# Tuning an antibody Fv against FliT

The surface this antibody covers on FliT, a flagellar protein from Gammaproteobacteria, is almost entirely helical. Basic side chains cluster toward one end and acidic ones toward the other, with nonpolar residues among them.

Target sequence: MNASTGWEPQIKQFRLLSMEMLELAQAGEWETVTEWEVKRRVLLDELFQAPLPVEFAPLLKDAVEITLANDAQVQELARTEMNKLSDKLRALRQGRRALSAYHDS

Starting Fv: VH: EVQLVESGGGLVQPGGSLRLSCAASGFTYRYYKMHWVRQAPGKGLEWVAYILSNGGYSDYADSVKGRFTISADTSKNTAYLQMNSLRAEDTAVYYCARTPIGIDPNVIRGFEYWGQGTLVTVSS VL: DIQMTQSPSSLSASVGDRVTITCRASQDIYDDLAWYQQKPGKAPKLLIYSASSLQSGVPSRFSGSGSGTDFTLTISSLQPEDFATYYCQQDYSSPYTFGQGTKVEIK

The predicted pose of the binder on its target:
Amino acid sequence: MNASTGWEPQIKQFRLLSMEMLELAQAGEWETVTEWEVKRRVLLDELFQAPLPVEFAPLLKDAVEITLANDAQVQELARTEMNKLSDKLRALRQGRRALSAYHDS
Amino acid sequence: EVQLVESGGGLVQPGGSLRLSCAASGFTYRYYKMHWVRQAPGKGLEWVAYILSNGGYSDYADSVKGRFTISADTSKNTAYLQMNSLRAEDTAVYYCARTPIGIDPNVIRGFEYWGQGTLVTVSS
Amino acid sequence: DIQMTQSPSSLSASVGDRVTITCRASQDIYDDLAWYQQKPGKAPKLLIYSASSLQSGVPSRFSGSGSGTDFTLTISSLQPEDFATYYCQQDYSSPYTFGQGTKVEIK
Repeated sequence: MNASTGWEPQIKQFRLLSMEMLELAQAGEWETVTEWEVKRRVLLDELFQAPLPVEFAPLLKDAVEITLANDAQVQELARTEMNKLSDKLRALRQGRRALSAYHDS
Repeated sequence: EVQLVESGGGLVQPGGSLRLSCAASGFTYRYYKMHWVRQAPGKGLEWVAYILSNGGYSDYADSVKGRFTISADTSKNTAYLQMNSLRAEDTAVYYCARTPIGIDPNVIRGFEYWGQGTLVTVSS
Repeated sequence: DIQMTQSPSSLSASVGDRVTITCRASQDIYDDLAWYQQKPGKAPKLLIYSASSLQSGVPSRFSGSGSGTDFTLTISSLQPEDFATYYCQQDYSSPYTFGQGTKVEIK
């Protein structure tokens, strides 16, 4: 972050990263979700290098609440995607066994 | 420079179908939303639908859900609005708009870019 | 869905007047609020984004304020070219709803 970035823009950026991660997960752009997660983690580390001014505590609290709710949805979408991949791997393994039986016969 | 061009409007009977196109150019963000917004004659603006540029997610206003389908052709940088089971109340000028997805504090979150609009008239 | 309610629906004012238009969201939308100007036969034009940020090329007599649920567009000194209809829009979550509009007429 450059020295001109204040608390309010940084807290807004944190909220927006979390909301965009959910939109990207809904679109199946999982590599980009990972990129946004890294950017969000760096931003959080920078935000907490100094004490939070009391006037921004409600704003940060709201951003954290949105983030936790959105992250729960992202995690559910990721679980669903992993289930689809497991089904595909099961089908591929069944096909491979059939090919191996053919070649061994 | 960003340009949006709507096409496909016209006169159609109730219960009919029409497909609108929104061709976009000059946009440099990897991810963006394509939106449709309509305005009935003498009435206000009504958001209709959006799609993410990769085609992977879309959402609709309740007034059109189940009748309209938004889609995208990423190779042509074009979004489509398929309108089925059209009703008289769907008569409107249809605008497309595009918004980037990004985390830069300088990214404008409002609808900065609008097309010229295309008129859809649903009448007997 | 987030409902956006504008007030007033219309107003008449003289050149030089201060004009205030309000917009209320049915839930907290933080500062995810845009204001548009629309003249007859034209597409809407973005005036204000993020509740209070002035879009490039928009005269400084336009300003936006508010956060949460209550928002205001102010024209500090109305000009003849400001005859138009004004809309607020939340861009927090889809459906990205508009207010019903405020028609500004110049006497």

Numbering runs sequentially along each chain. Antibody residues carry a VH or VL label, and all others belong to the target. Every complex described here is a computed model, and every binding outcome is a prediction rather than a measurement.

At the start, VL faces K12, R15, M19, D62 and I66. VH covers the stretch from Q13 through E20 and E23 to T32, and also reaches W36.

## Step 1: VL D32→E

With VL D32→E, in CDR-L1, predicted affinity decreases. The aspartate forms a salt bridge with target R15, whereas the glutamate variant cannot be placed reliably on FliT. The charge is unchanged, so the extra methylene may put the carboxylate out of position. The starting design stays.

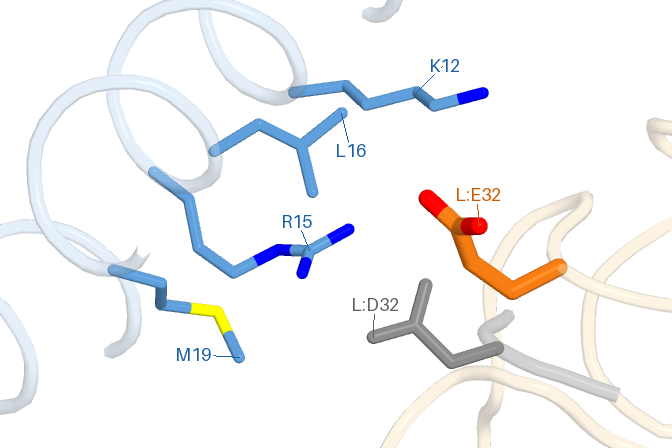
VL D32→E near target K12, R15, L16 and M19, with the old side chain in gray, the new one in orange and target residues in blue. Only one of the repeated predictions is pictured each time, with dashes for its possible hydrogen bonds; some don't hold up in repeat predictions, and the text doesn't count them.

## Step 2: VL D31→E

The neighboring mutation, VL D31→E, is predicted to bind much more weakly and is dropped. The aspartate lies against K12 and pairs with both K12 and R15. With glutamate, the binding mode becomes uncertain. A short side chain plausibly holds its charge between these partners better than a longer, more flexible one.

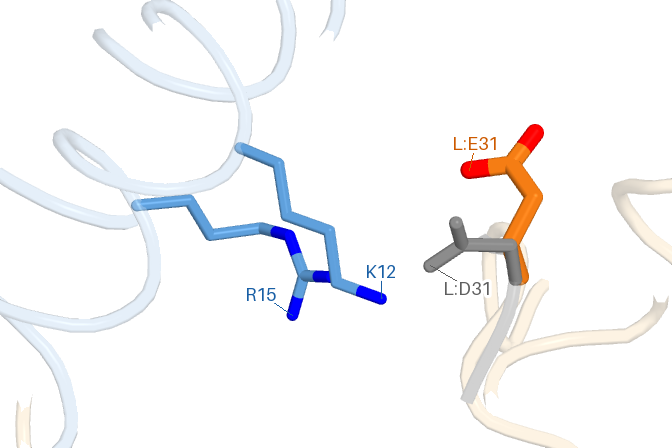
VL D31→E, laid onto the earlier design's pose, with target K12 and R15.

## Step 3: VL Y30→D

VL Y30→D, also in CDR-L1, is expected to reduce affinity sharply. The tyrosine rests against R15, D62 and I66, while the variant has no dependable docking arrangement. Aspartate gives up the ring's broad surface and may bring negative charge too near D62. The tyrosine stays.

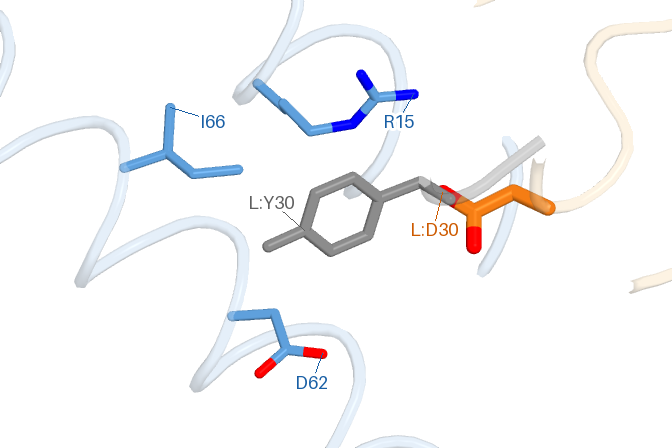
VL Y30→D with target R15, D62 and I66.

## Step 4: VL S50→Y

VL S50→Y, in CDR-L2, comes out behind in the prediction and is set aside. The serine hydrogen-bonds to K12. Tyrosine also has a hydroxyl, but carries it at the end of a bulky ring that may not fit here. The variant's placement is too uncertain to confirm this.

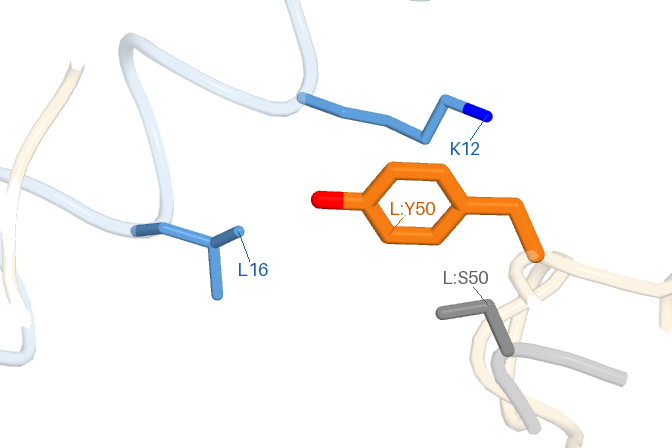
VL S50→Y with target K12 and L16.

## Step 5: VH I103→K/VL D31→N

The pair VH I103→K/VL D31→N is predicted to bind worse. In CDR-H3, the isoleucine touches L17, W36 and K39, and its backbone hydrogen-bonds to Q13. Lysine would add a positive charge near K39, while asparagine removes the charge that VL D31 offers K12 and R15. No reliable complex emerges, and either mutation could be responsible. Neither is kept.

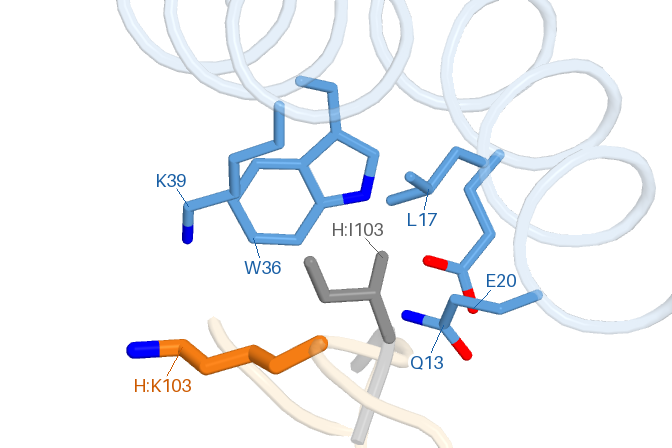
VH I103→K with target Q13, L17, E20, W36 and K39.

## Step 6: VL Y30→R

Predicted affinity increases with VL Y30→R. Like the tyrosine, the arginine lies along R15, but it trades contact with I66 for a salt bridge to D62. An unfavorable approach of VL D28 to D62 also disappears. Charge pairing at D62 probably explains the gain, which comes even though VL D31 moves near the like-charged E8, VH N54 loses a hydrogen bond to the A27 backbone, and VH I103 leaves L17. This becomes the best design so far.

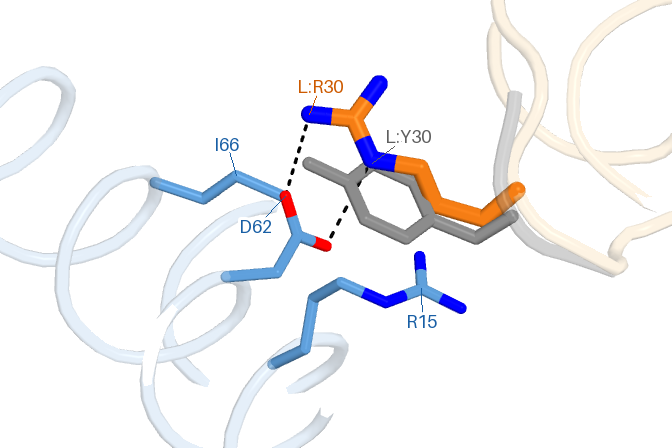
VL Y30→R with target R15, D62 and I66.

## Step 7: VH G102→K/VL D32→E

VH G102→K/VL D32→E is predicted to bind more weakly than the new design. The CDR-H3 glycine makes backbone hydrogen bonds to Q13 and E20, whereas lysine holds no lasting contact with FliT. VL D32 now bridges both K12 and R15, and glutamate retains only R15. Gains elsewhere, including restored contacts with A27 and L17, apparently fail to compensate. Both mutations are discarded.

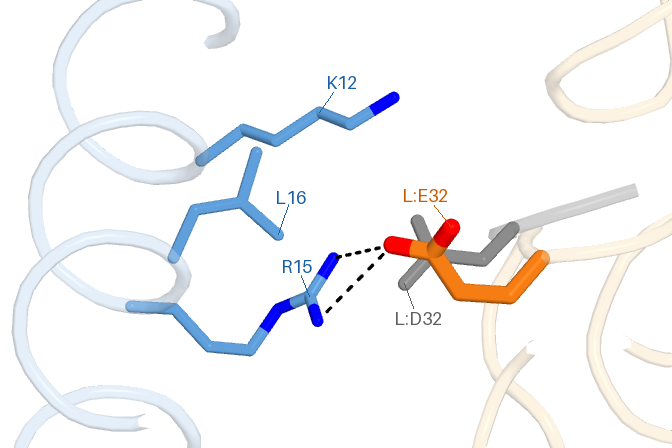
VL D32→E with target K12, R15 and L16.

## Step 8: VL D32→T

For VL D32→T, predicted affinity decreases steeply, so the aspartate remains. Threonine is short and polar but cannot replace the salt bridges to K12 and R15, and the model finds no convincing fit. Together with step 1, this suggests that the position needs both the charge and the length of aspartate.

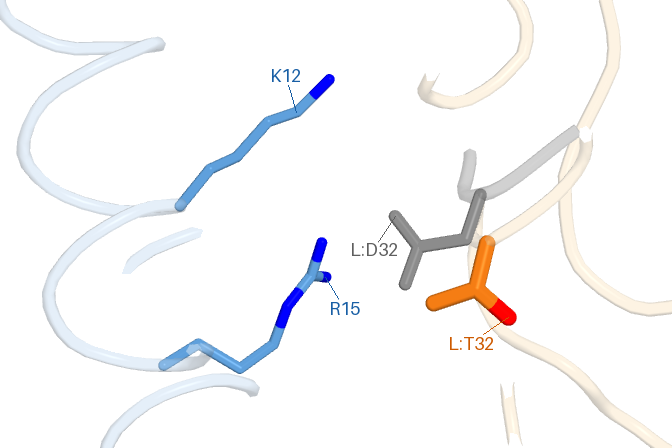
VL D32→T with target K12 and R15.

## Step 9: VH G102→Y/VL Y92→L

In the prediction, VH G102→Y/VL Y92→L comes out behind. The new VH tyrosine keeps the backbone hydrogen bond to E20 but loses the one to Q13. In CDR-L3, VL Y92 sits against M19, while the smaller leucine only grazes M19 and R15. VH Y31 and VH L52 pick up contacts around L24, A27 and E29. The net loss cannot be assigned to one mutation, and neither goes forward.

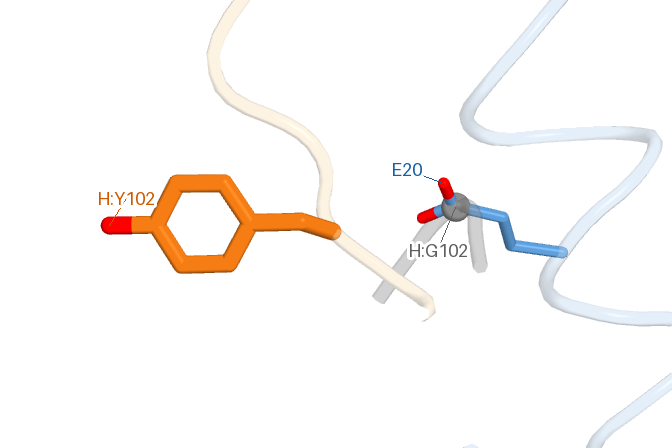
VH G102→Y with target E20, with the old binder laid onto the new pose.

## Step 10: VH Y57→G/VL R30→Y

VH Y57→G/VL R30→Y is predicted to bind far worse and is dropped. Glycine removes a CDR-H2 ring that now rests on E23, and the VL mutation undoes step 6, removing the partner for D62. The resulting pose is unreliable. The reversion probably costs something, but the share due to glycine is not isolated.

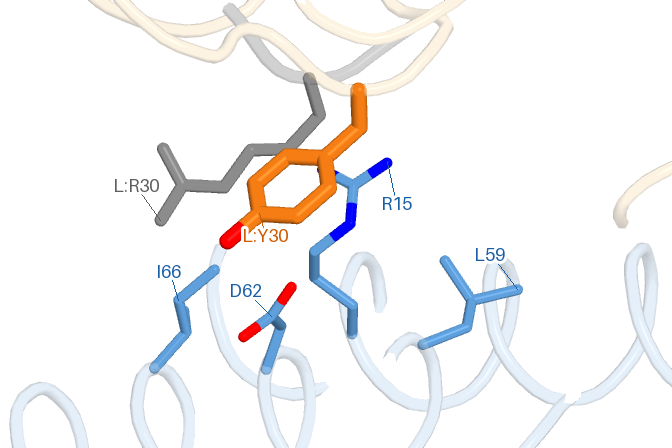
VL R30→Y with target R15, L59, D62 and I66.

## Step 11: VL D32→E

Made alone on the design carrying VL R30, VL D32→E is expected to reduce affinity greatly. The aspartate's bridges to K12 and R15 give way to an ill-defined complex, again suggesting that length matters. The contacts do not explain why the same mutation did less harm alongside VH G102→K. Aspartate is retained.

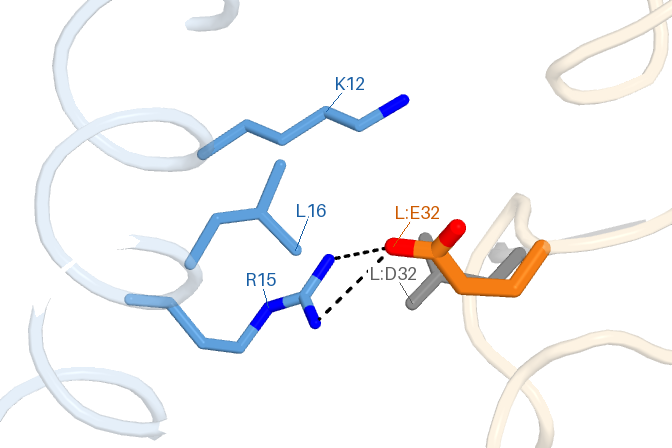
VL D32→E with target K12, R15 and L16.

## Step 12: VL R30→F

With VL R30→F, the Fv is predicted to bind more weakly. Phenylalanine covers R15, D62 and I66 much as the original tyrosine did, and VH gains contacts with A27 and L17. The ring cannot form the salt bridge to D62, however, which appears to be worth more than the added packing. Arginine stays.

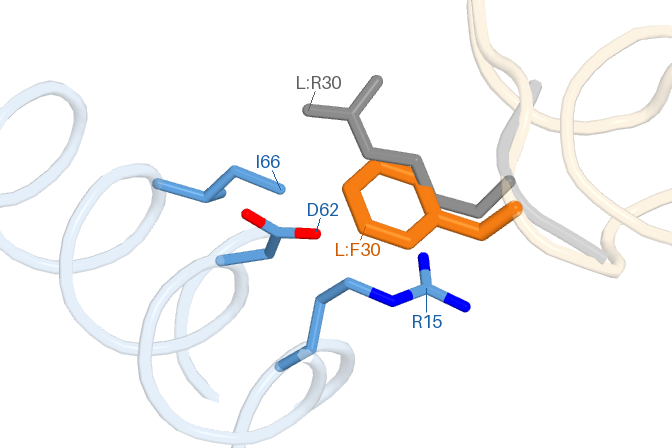
VL R30→F with target R15, D62 and I66.

## Step 13: VH Y31→I/VH I101→F

VH Y31→I/VH I101→F is predicted to bind more tightly. In CDR-H1, the tyrosine by now only brushes E35, and its replacement lightly touches L24 and T32. In CDR-H3, VH I101 contacts E20 and W36, while the broader phenylalanine also reaches E23 and L24. VH I103 settles against Q13 and L16, and VH Y57 against A27.

A ring covering leucine, tryptophan and the nonpolar stems of the glutamates is a plausible source of the gain, but neither mutation is tested alone. Both enter the best design so far.

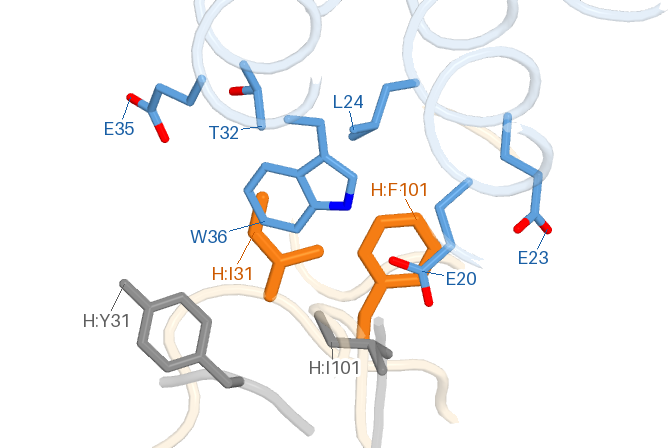
VH I101→F and VH Y31→I with target E20, E23, L24, T32, E35 and W36.

## Step 14: VH R30→Q/VH Y50→F

Predicted affinity is essentially unchanged by VH R30→Q/VH Y50→F. Glutamine gives up the CDR-H1 arginine's salt bridge to E35. In CDR-H2, phenylalanine lacks the hydroxyl that hydrogen-bonds to E23 and merely skims that residue, while VH Y57 gains contact with it. The lost polar bonds may be worth little, since water competes for such partners, or the new packing may offset them. The pair is not adopted.

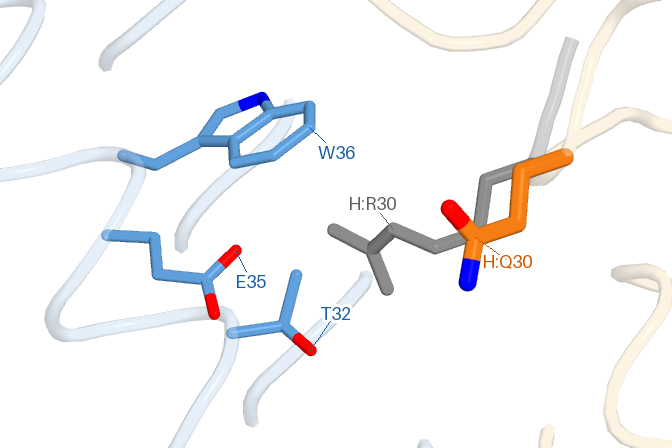
VH R30→Q with target T32, E35 and W36.

## Step 15: VH Y50→V/VL R30→Y

VH Y50→V/VL R30→Y lowers predicted affinity and is not kept. Valine loses the hydrogen bond to E23 and makes no persistent contact. The VL tyrosine returns to R15, D62 and I66 without a salt bridge, and VL D28 again sits near D62. VH I103 loses its backbone hydrogen bond to Q13, and VH P105 also leaves that residue. Given step 6, the reversion could account for the decline, so valine's own effect is unclear.

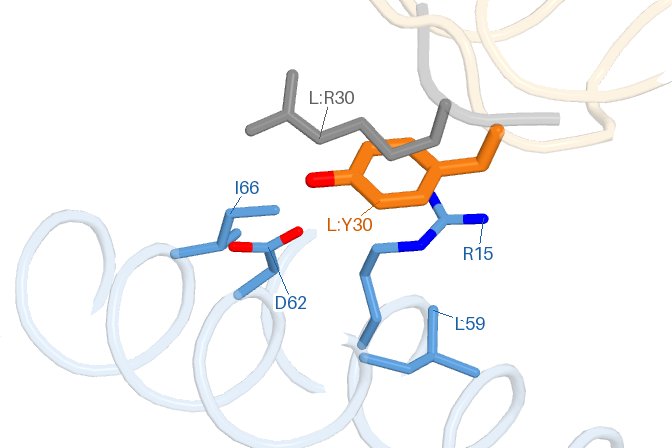
VL R30→Y with target R15, L59, D62 and I66.

## Step 16: VH K33→Y

VH K33→Y, in CDR-H1, comes out far behind in the prediction. The lysine forms a salt bridge with E23, and the tyrosine variant has no trustworthy pose. A rigid, neutral ring is probably a poor substitute for a flexible cation beside this acidic patch. The mutation is dropped.

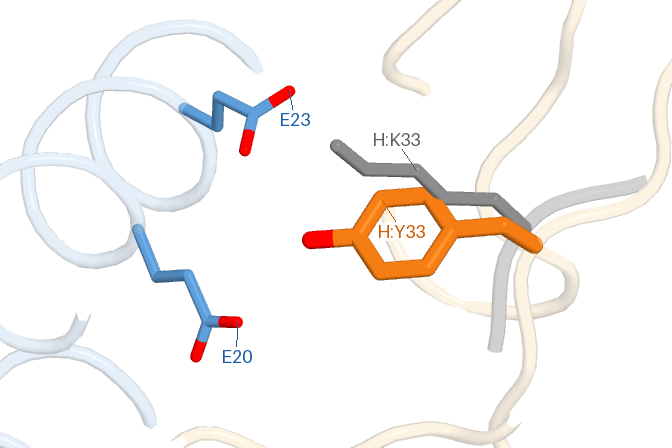
VH K33→Y, laid onto the earlier design's pose, with target E20 and E23.

## Step 17: VH K33→R

VH K33→R is expected to enhance affinity. Lysine pairs with E23 alone, whereas arginine bridges both E20 and E23. These glutamates lie about a helical turn apart, and the longer side chain with its broad guanidinium group seems well suited to spanning them. The mutation is carried forward.

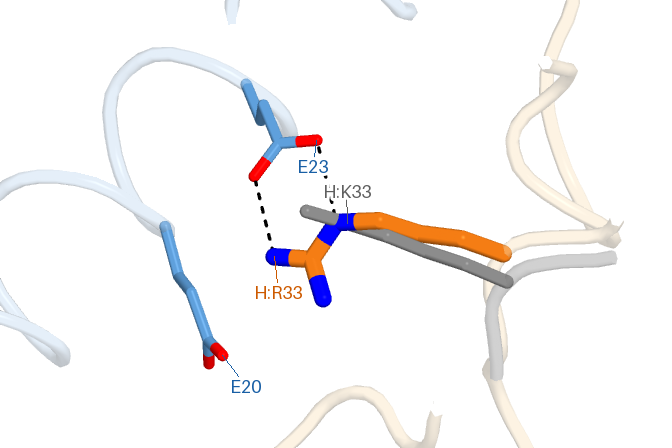
VH K33→R with target E20 and E23.

## The final design

The best design overall carries VH Y31→I/VH K33→R/VH I101→F/VL Y30→R. It is predicted to bind far better than the starting Fv, and its interface is modeled with confidence.

Final Fv: VH: EVQLVESGGGLVQPGGSLRLSCAASGFTYRIYRMHWVRQAPGKGLEWVAYILSNGGYSDYADSVKGRFTISADTSKNTAYLQMNSLRAEDTAVYYCARTPFGIDPNVIRGFEYWGQGTLVTVSS VL: DIQMTQSPSSLSASVGDRVTITCRASQDIRDDLAWYQQKPGKAPKLLIYSASSLQSGVPSRFSGSGSGTDFTLTISSLQPEDFATYYCQQDYSSPYTFGQGTKVEIK

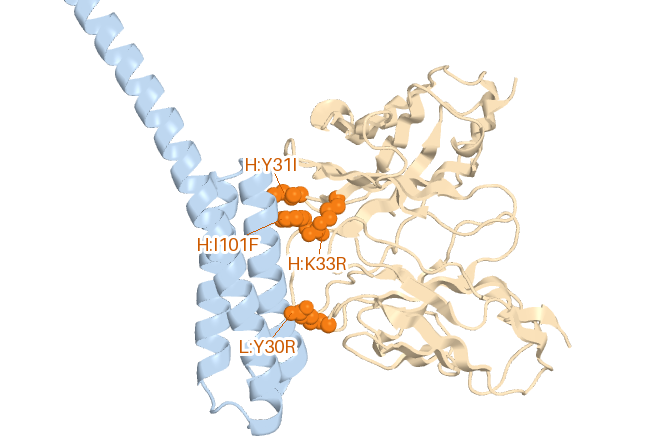
The whole final complex, with the target in pale blue, the binder in pale orange and side chains that differ from the start as orange spheres.

## What FliT wants from a binder

The predictions favor charges matched to each patch, on side chains of the right length. Target K12 and R15 are best served by aspartates at VL 31 and VL 32, with a small serine at VL 50. Next door, D62 favors arginine at VL 30 over an aromatic ring. Across the interface, E20 and E23 favor arginine at VH 33, while VH R109, never varied, also pairs with E20.

The models also favor nonpolar coverage. VH F101, introduced together with VH I31, lies over L24 and W36. VH I103 meets L16, VH Y57 meets A27, VL Y92 meets M19, and VH G102 offers its backbone to E20. Evidence for these preferences is less direct because they come from paired mutations. The polar bonds from VH R30 and VH Y50 look more dispensable.

The predictions argue against lengthening either VL aspartate, neutralizing VL 32, placing an acid opposite D62, putting a bulky ring at VL 50, or replacing the positive charge at VH 33 with tyrosine.